The target is a UPF0033 domain-containing protein from Rhodobacterales: MKADDEIDASGLLCPLPVLRLRKKMKCLEKGLVIKIFSDDPAAEIDIPHFCMEGNHKILRKNISENGPGITFYIKKC

The starting nanobody, numbered sequentially along its chain: EVQLQASGGGLVQAGGSLRLSCAASRSDEDLFWFGWYRQAPGKQRELVASIFIDGFTLYPDSVKGRFAISRDNAENTVYLQMNSLKPEDTAVYYCNTVTEDERWFWGQGTQVTVSS

Predicted structure:
């Protein structure tokens, strides 16, 4: 799946992955897709919560095979 | 600038309760998130509670059901209610926040000691 923008939140503690996603979303055009990776355990919960509050759609969720981390592909709606 | 003042730590018996408070200085910024971290000697700092400006809360499994974070947005004050305390909860507890420009502000630690 292709993304129109990307955030690498490796090493960032809660709530920084969500904060960066929030800032990118303010500038993203409706309909475009952003990819975010986070190795913070809280990201499994706070990123989906952010998306639900902002009515953004999670298109894909990939859990890392070789260590901690999760990737989301999120469409701005 | 945000200055944080944490209080409410102390010595408590296992099974007991404590309530921590963290007052933030007056600020022109809305603080969208507050957190409580703890650090025991020889251990890494651990997030134990977080709360967003909309009231959404998040806890790790180690404290879920026992700890409750709340905030008073009018007073910029955050609370951590700790119930059913265990000796493994012994740590220095820190409150913190982060601004939208990713500047972190940390309170002084307050010691919580849970005796068996």
């Amino acid at each position: 799946m292709k993304a129109d923008d990307e955030i690498d939140a490796s090493g960032l503690l809660c709530p920084l992955p969500v904060l960066r996603l929030r800032k990118k979303m303010k500038c993203l055009e409706k309909g475009l897709v952003i990819k975010i990776f986070s190795d913070d355990p809280a990201a499994e919960i706070d990123i989906p919560h952010f998306c639900m509050e902002g009515n953004h759609k999670i298109l894909r969720k990939n859990i890392s095979e070789n260590g901690p981390g999760i990737t989301f592909y999120i469409k701005k709606c | 600038e945000v200055q944080l003042q944490a209080s409410g730590g102390g010595l408590v018996q296992a099974g007991g309760s404590l309530r921590l408070s963290c007052a933030a200085s007056r600020s022109d910024e809305d603080l969208f998130w507050f957190g409580w971290y703890r650090q025991a000697p020889g251990k890494q700092r651990e997030l134990v509670a977080s709360i967003f400006i909309d009231g959404f809360t998040l806890y790790p499994d180690s404290v879920k059901g026992r700890f409750a974070i709340s905030r008073d947005n009018a007073e910029n004050t955050v609370y951590l209610q700790m119930n059913s305390l265990k000796p493994e909860d012994t740590a220095v507890y820190y409150c913190n926040t982060v601004t939208e420009d990713e500047r972190w502000f940390w309170g002084q630690g307050t010691q919580v000691t849970v005796s068996s």

All structures and binding changes here were predicted by a computational model, not measured.

## Design 1: position 52

Swapping F to Y at position 52 improved predicted affinity. The binder's F52, in CDR2, had rested against the target's P15 and D46. Tyrosine kept both contacts and added a hydrogen bond to D46, which nearby binder residue F56 now touched too. A hydroxyl suits a neighbouring carboxylate, so the new bond was the likely source of the gain. This design became the reference, the one to build on and compare against.

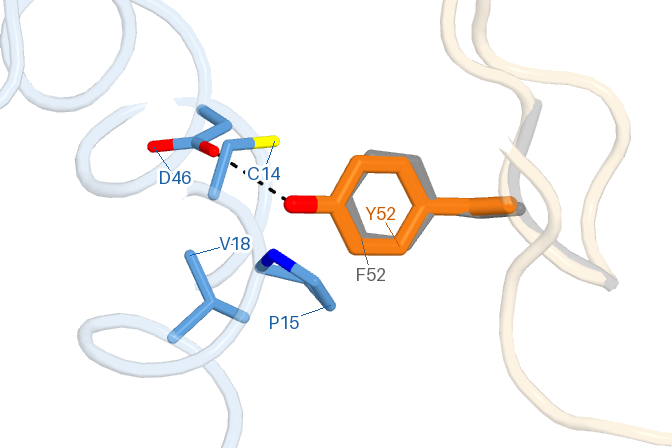
F to Y at position 52 near target C14, P15, V18 and D46, with the old side chain gray, the new one orange and target residues blue. The close-ups each come from a single predicted structure, whose polar contacts are dashed; a bond that most other predictions lack is treated as absent in the text.

## Design 2: position 50 and CDR3

With S to Y at position 50, V to G at 98, D to E at 101 and E to M at 102, the binder was expected to bind far worse. Its V98 had sat against target P15 and L16, and its E102 had formed salt bridges with R20 and K23. Glycine has no side chain and methionine no charge, but no reliable pose emerged and no single swap could be blamed.

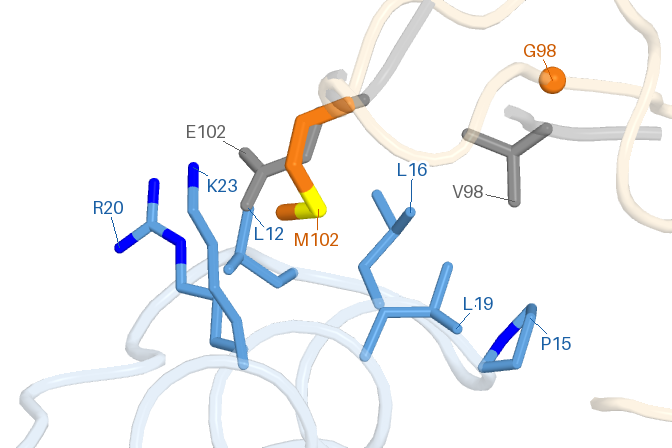
E to M at position 102 and V to G at 98, with target P15, L16, R20 and K23.

## Design 3: position 32

F to Y at position 32 gave a better binder in the prediction. In the reference, this CDR1 residue leaned on target R22, whereas tyrosine reached V18 and L19 as well. Binder V98 also picked up L19, although L47 and E100 lost contacts. Fuller coverage of the helix's hydrophobic face may have outweighed those losses. This became the reference.

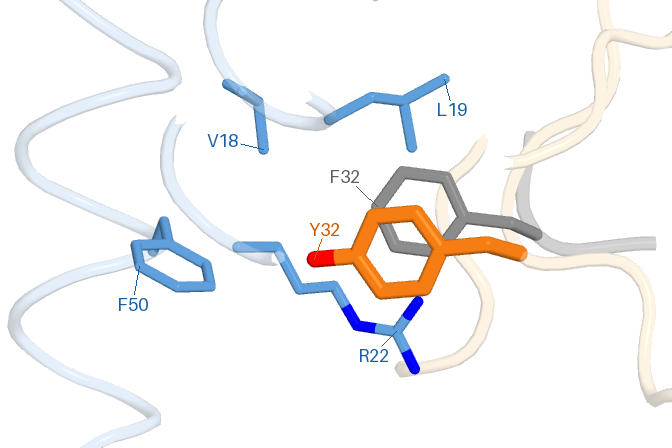
F to Y at position 32, with target V18, L19, R22 and F50.

## Design 4: position 56

With F to L at position 56, predicted affinity sank far below the reference. The CDR2 phenylalanine had spanned target I45, D46 and H49, while leucine reached only the latter two. That small change in contacts hardly explained so large a drop, though a flat ring may fit against this helix better than a branched chain.

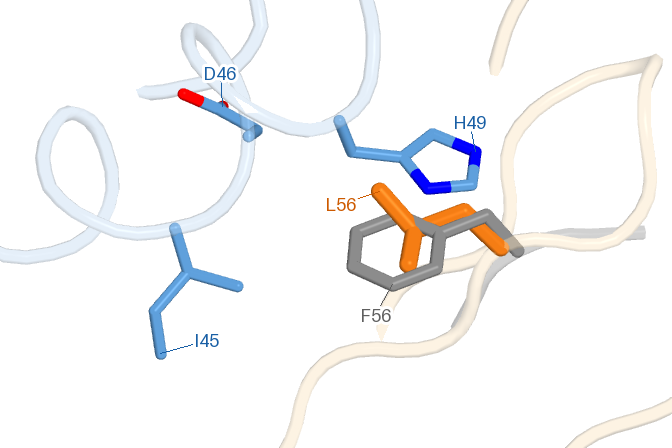
F to L at position 56, with target I45, D46 and H49.

## Design 5: positions 32, 52, 54 and 56

In the model, Y to S at position 32, Y to M at 52, D to S at 54 and F to I at 56 left the binder much worse at binding. No dependable pose was found. Three rings that had covered both target helices went at once, along with hydrogen bonds to D46 and H49, so the causes could not be separated.

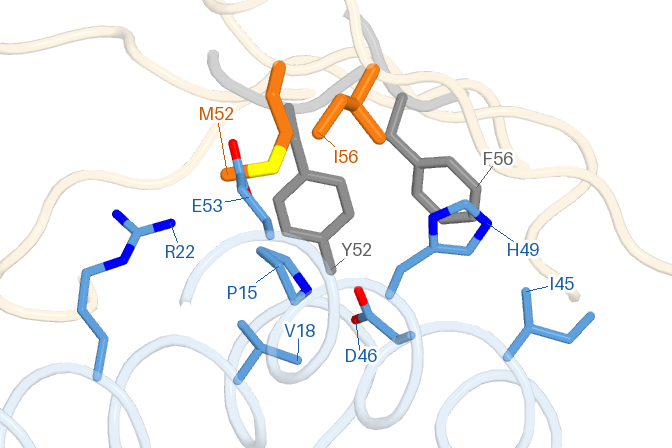
Y to M at position 52 and F to I at 56, with target P15, I45, D46 and H49.

## Design 6: positions 32, 33, 56 and 99

Next came Y to E at position 32, W to Y at 33, F to G at 56 and T to S at 99, and computed binding worsened sharply. The binder shifted on the target. Its Y52 left D46 for L19 and R22, and its D54 traded the hydrogen bond to H49 for a salt bridge with R22. Losing two rings may have unseated CDR2 from its usual helix.

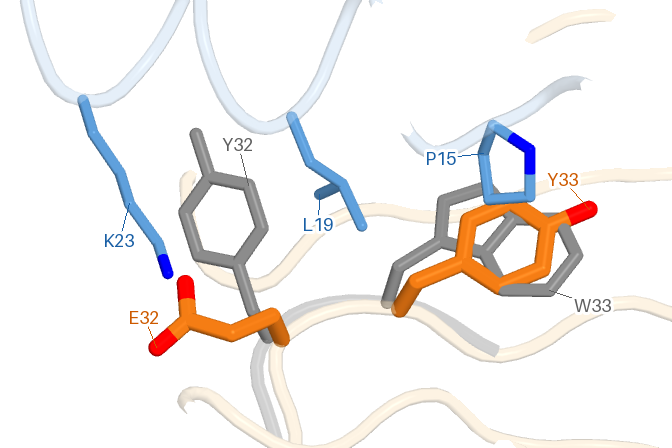
Y to E at position 32 and W to Y at 33 near target P15, L19 and K23, with the old binder laid onto the new pose.

## Design 7: position 58

Swapping L to V at position 58 left predicted affinity about the same. Leucine had touched target I45 and D46, and valine touched A42 and I45. A few contacts also appeared around target L13 and C14. Either aliphatic side chain seemed adequate at this CDR2 site, and the reference kept leucine.

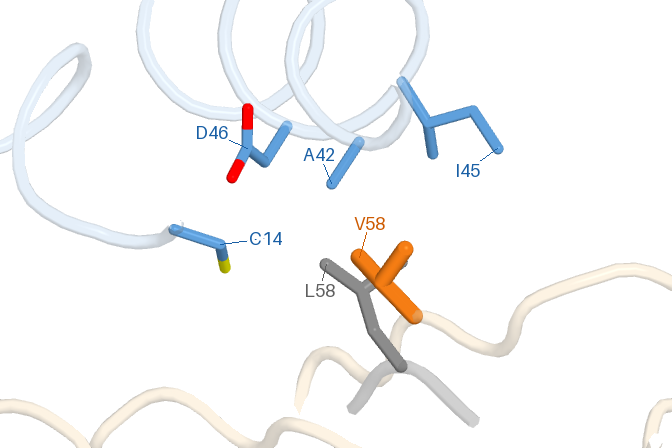
L to V at position 58, with target A42, I45 and D46.

## Design 8: position 54

With D to F at position 54, the binder was predicted to bind far worse. Aspartate had hydrogen-bonded to target H49 while sitting close to the like-charged E53. Phenylalanine removed that repulsion but made no lasting contact. The lost bond need not have been the cause, since a bulky hydrophobic ring may simply fit this polar spot poorly.

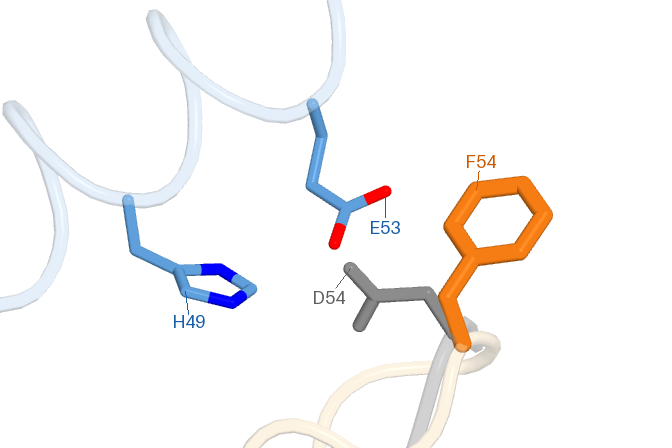
D to F at position 54, with target H49 and E53.

## Design 9: positions 50, 52, 54 and 58

S to D at position 50, Y to G at 52, D to H at 54 and L to V at 58 made a much worse binder by prediction. The model could not place it reliably. V58 had been tolerated alone, which pointed to the other swaps, among them the removal of the ring lying against target P15, V18 and D46.

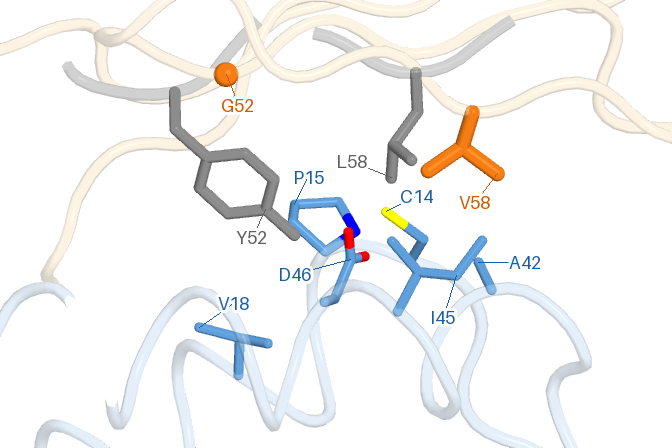
L to V at position 58 and Y to G at 52, with target P15, A42, I45 and D46.

## Design 10: position 52

Y to H at position 52 dropped modelled affinity far below the reference. Histidine only grazed target D46, losing tyrosine's hydrogen bond and its contacts with P15 and V18. Binder F56 also came away from I45 and D46, and new CDR3 bonds to K23 did not compensate. The smaller, more polar ring probably could not fill the space between the helices.

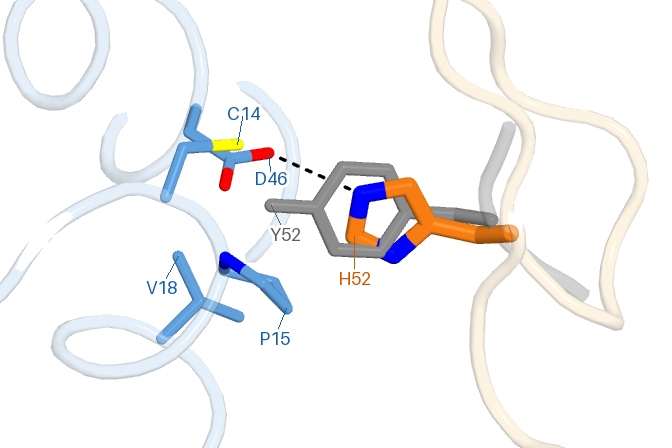
Y to H at position 52, with target P15, V18 and D46.

## Design 11: position 53

In the model, I to R at position 53 left binding essentially unchanged. Isoleucine had made no stable contact. Arginine sat near the target's like-charged R22, while binder D30 gained a salt bridge to that same residue. These effects may have cancelled, and the reference stayed as it was.

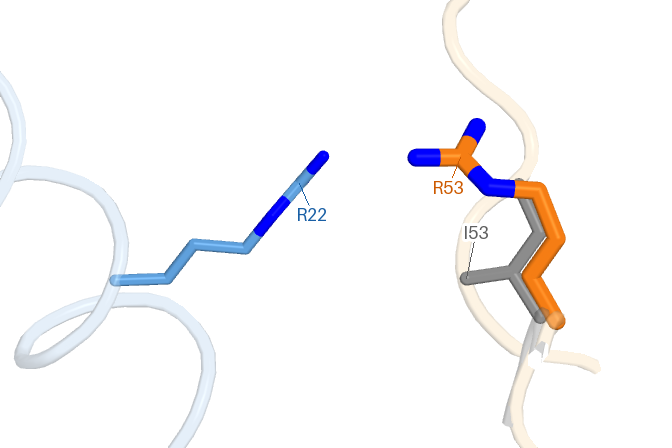
I to R at position 53, with target R22.

## Design 12: positions 32, 33, 54 and 100

With Y to V at position 32, W to N at 33, D to G at 54 and E to L at 100, predicted binding held. Binder V32 met target P15 and L19, and N33 still touched P15. The hydrogen bond to H49 and E100's salt bridges with R22 and K26 disappeared, while binder L100 and E102 bonded to K23. The lost bonds thus looked dispensable, at least in this combination. The reference was unchanged.

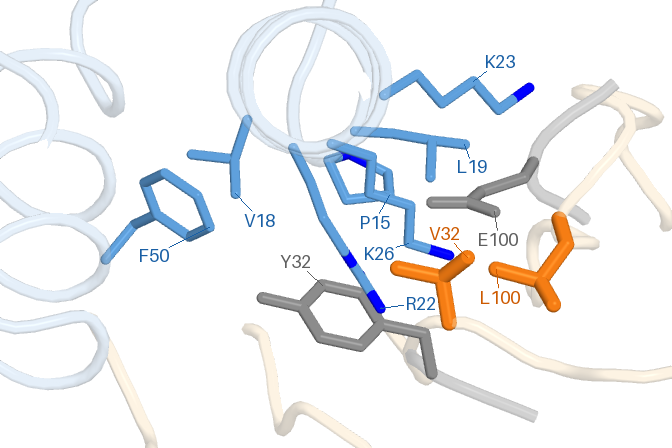
Y to V at position 32 and E to L at 100, with target P15, L19, R22, K23 and K26.

## Design 13: positions 33, 52, 56 and 58

Swapping W to I at position 33, Y to K at 52, F to Q at 56 and L to N at 58 greatly worsened predicted affinity. No trustworthy pose resulted. The CDR2 side chains that had covered target P15, I45 and H49 all became flexible or polar, which plausibly removed much of the hydrophobic fit.

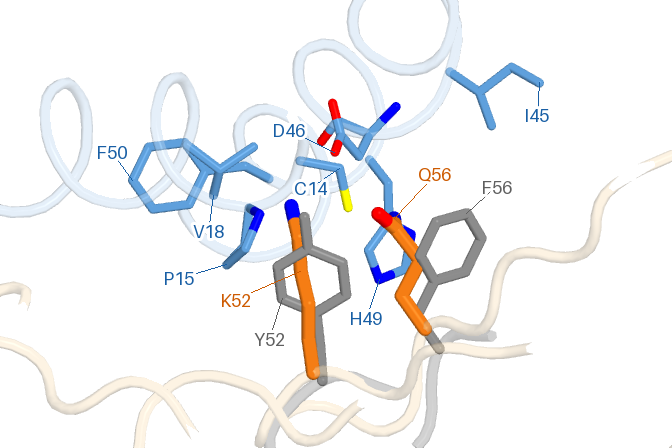
Y to K at position 52 and F to Q at 56 near target P15, I45, D46 and H49, with the variant laid onto the earlier pose.

## Design 14: positions 33, 53, 100 and 104

With W to Y at position 33, I to R at 53, E to Y at 100 and W to Q at 104, the binder was expected to bind better. Its Y33 kept tryptophan's contacts with target C14 and P15, R53 made no stable contact, and Q104 only brushed L16. Binder Y100 gave up the salt bridges to R22 and K26 and lay against R22 instead, while Y32 moved from R22 toward P15. Aromatic rings pair well with arginine, but no swap could be credited individually. All four entered the new reference.

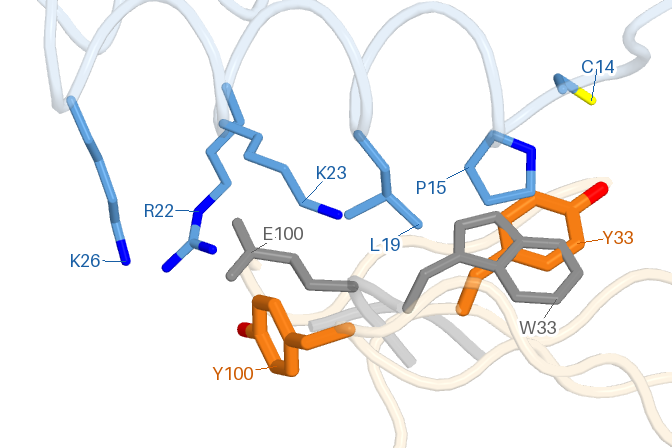
E to Y at position 100 and W to Y at 33, with target C14, P15, R22 and K26.

## Design 15: position 54

D to P at position 54 made no real difference to predicted binding. Proline lost the hydrogen bond to target H49, shed the charge near E53 and made only glancing contact there. Together with the glycine and phenylalanine designs, this suggested that compactness mattered more than the bond. The reference retained aspartate.

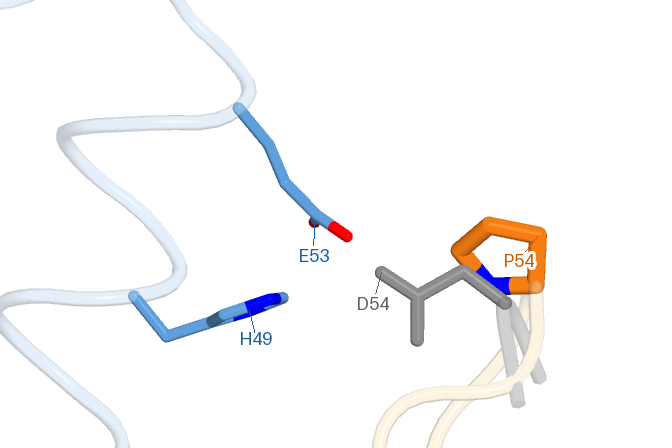
D to P at position 54, with target H49 and E53.

## Design 16: position 52

With Y to F at position 52, computed affinity fell below the reference. The ring still touched target D46 but could not hydrogen-bond to it, and it exchanged P15 for C14. This mirrored design 1 and again pointed to the hydroxyl.

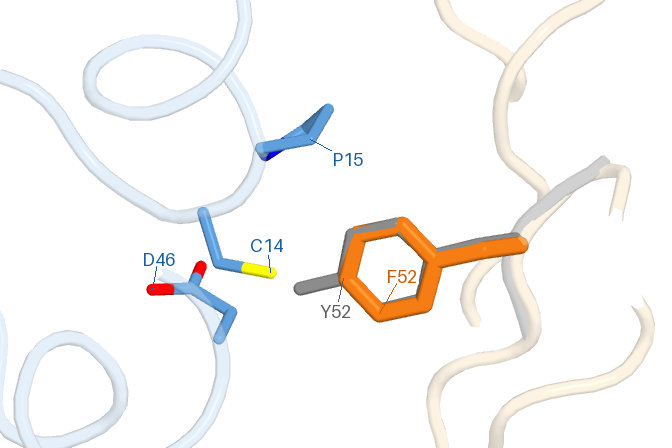
Y to F at position 52, with target C14, P15 and D46.

## Design 17: position 104

In the model, Q to V at position 104 left the binder neither better nor worse. Valine sat more firmly against target L16 than glutamine had, but this CDR3 contact apparently counted for little. Glutamine stayed.

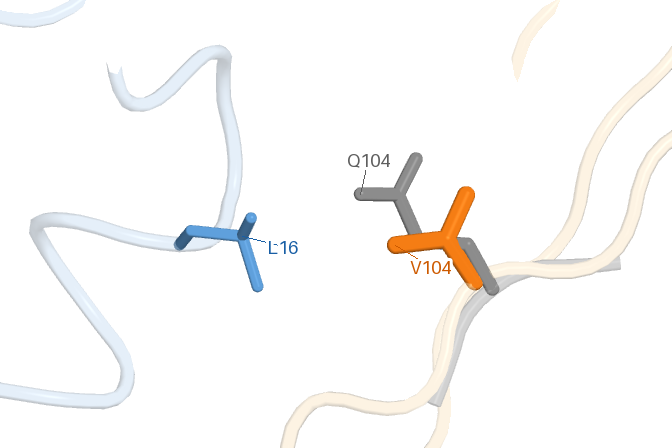
Q to V at position 104, with target L16.

## The overall best

Design 14 came out best, with a confidently modelled interface and far better predicted binding than the start. It carried Y at positions 32, 33, 52 and 100, R at 53 and Q at 104.

Its sequence: EVQLQASGGGLVQAGGSLRLSCAASRSDEDLYYFGWYRQAPGKQRELVASIYRDGFTLYPDSVKGRFAISRDNAENTVYLQMNSLKPEDTAVYYCNTVTYDERQFWGQGTQVTVSS

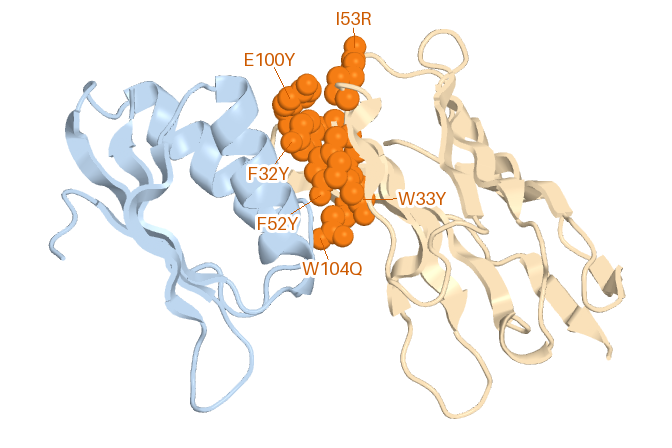
The final complex, with the target pale blue, the binder pale orange and side chains that differ from the start as orange spheres.

## What this target wants

The predictions favored aromatic CDR2 side chains above all: tyrosine at binder position 52, covering target P15 and hydrogen-bonding to D46, and phenylalanine at 56, across I45, D46 and H49. Tyrosine beat phenylalanine at 32, by L19, though valine was tolerated in one combination. Position 58 accepted leucine or valine against I45, and 54 suited a compact residue.

The best design also placed Y33 on target C14 and P15, V98 on P15, Y100 against R22 and E102 in a salt bridge with R20, although none of these was tested alone. Positions 53 and 104 looked permissive. The predictions argued against a smaller side chain at 52 or 56, a bulky ring at 54, and removing several CDR2 contacts at once.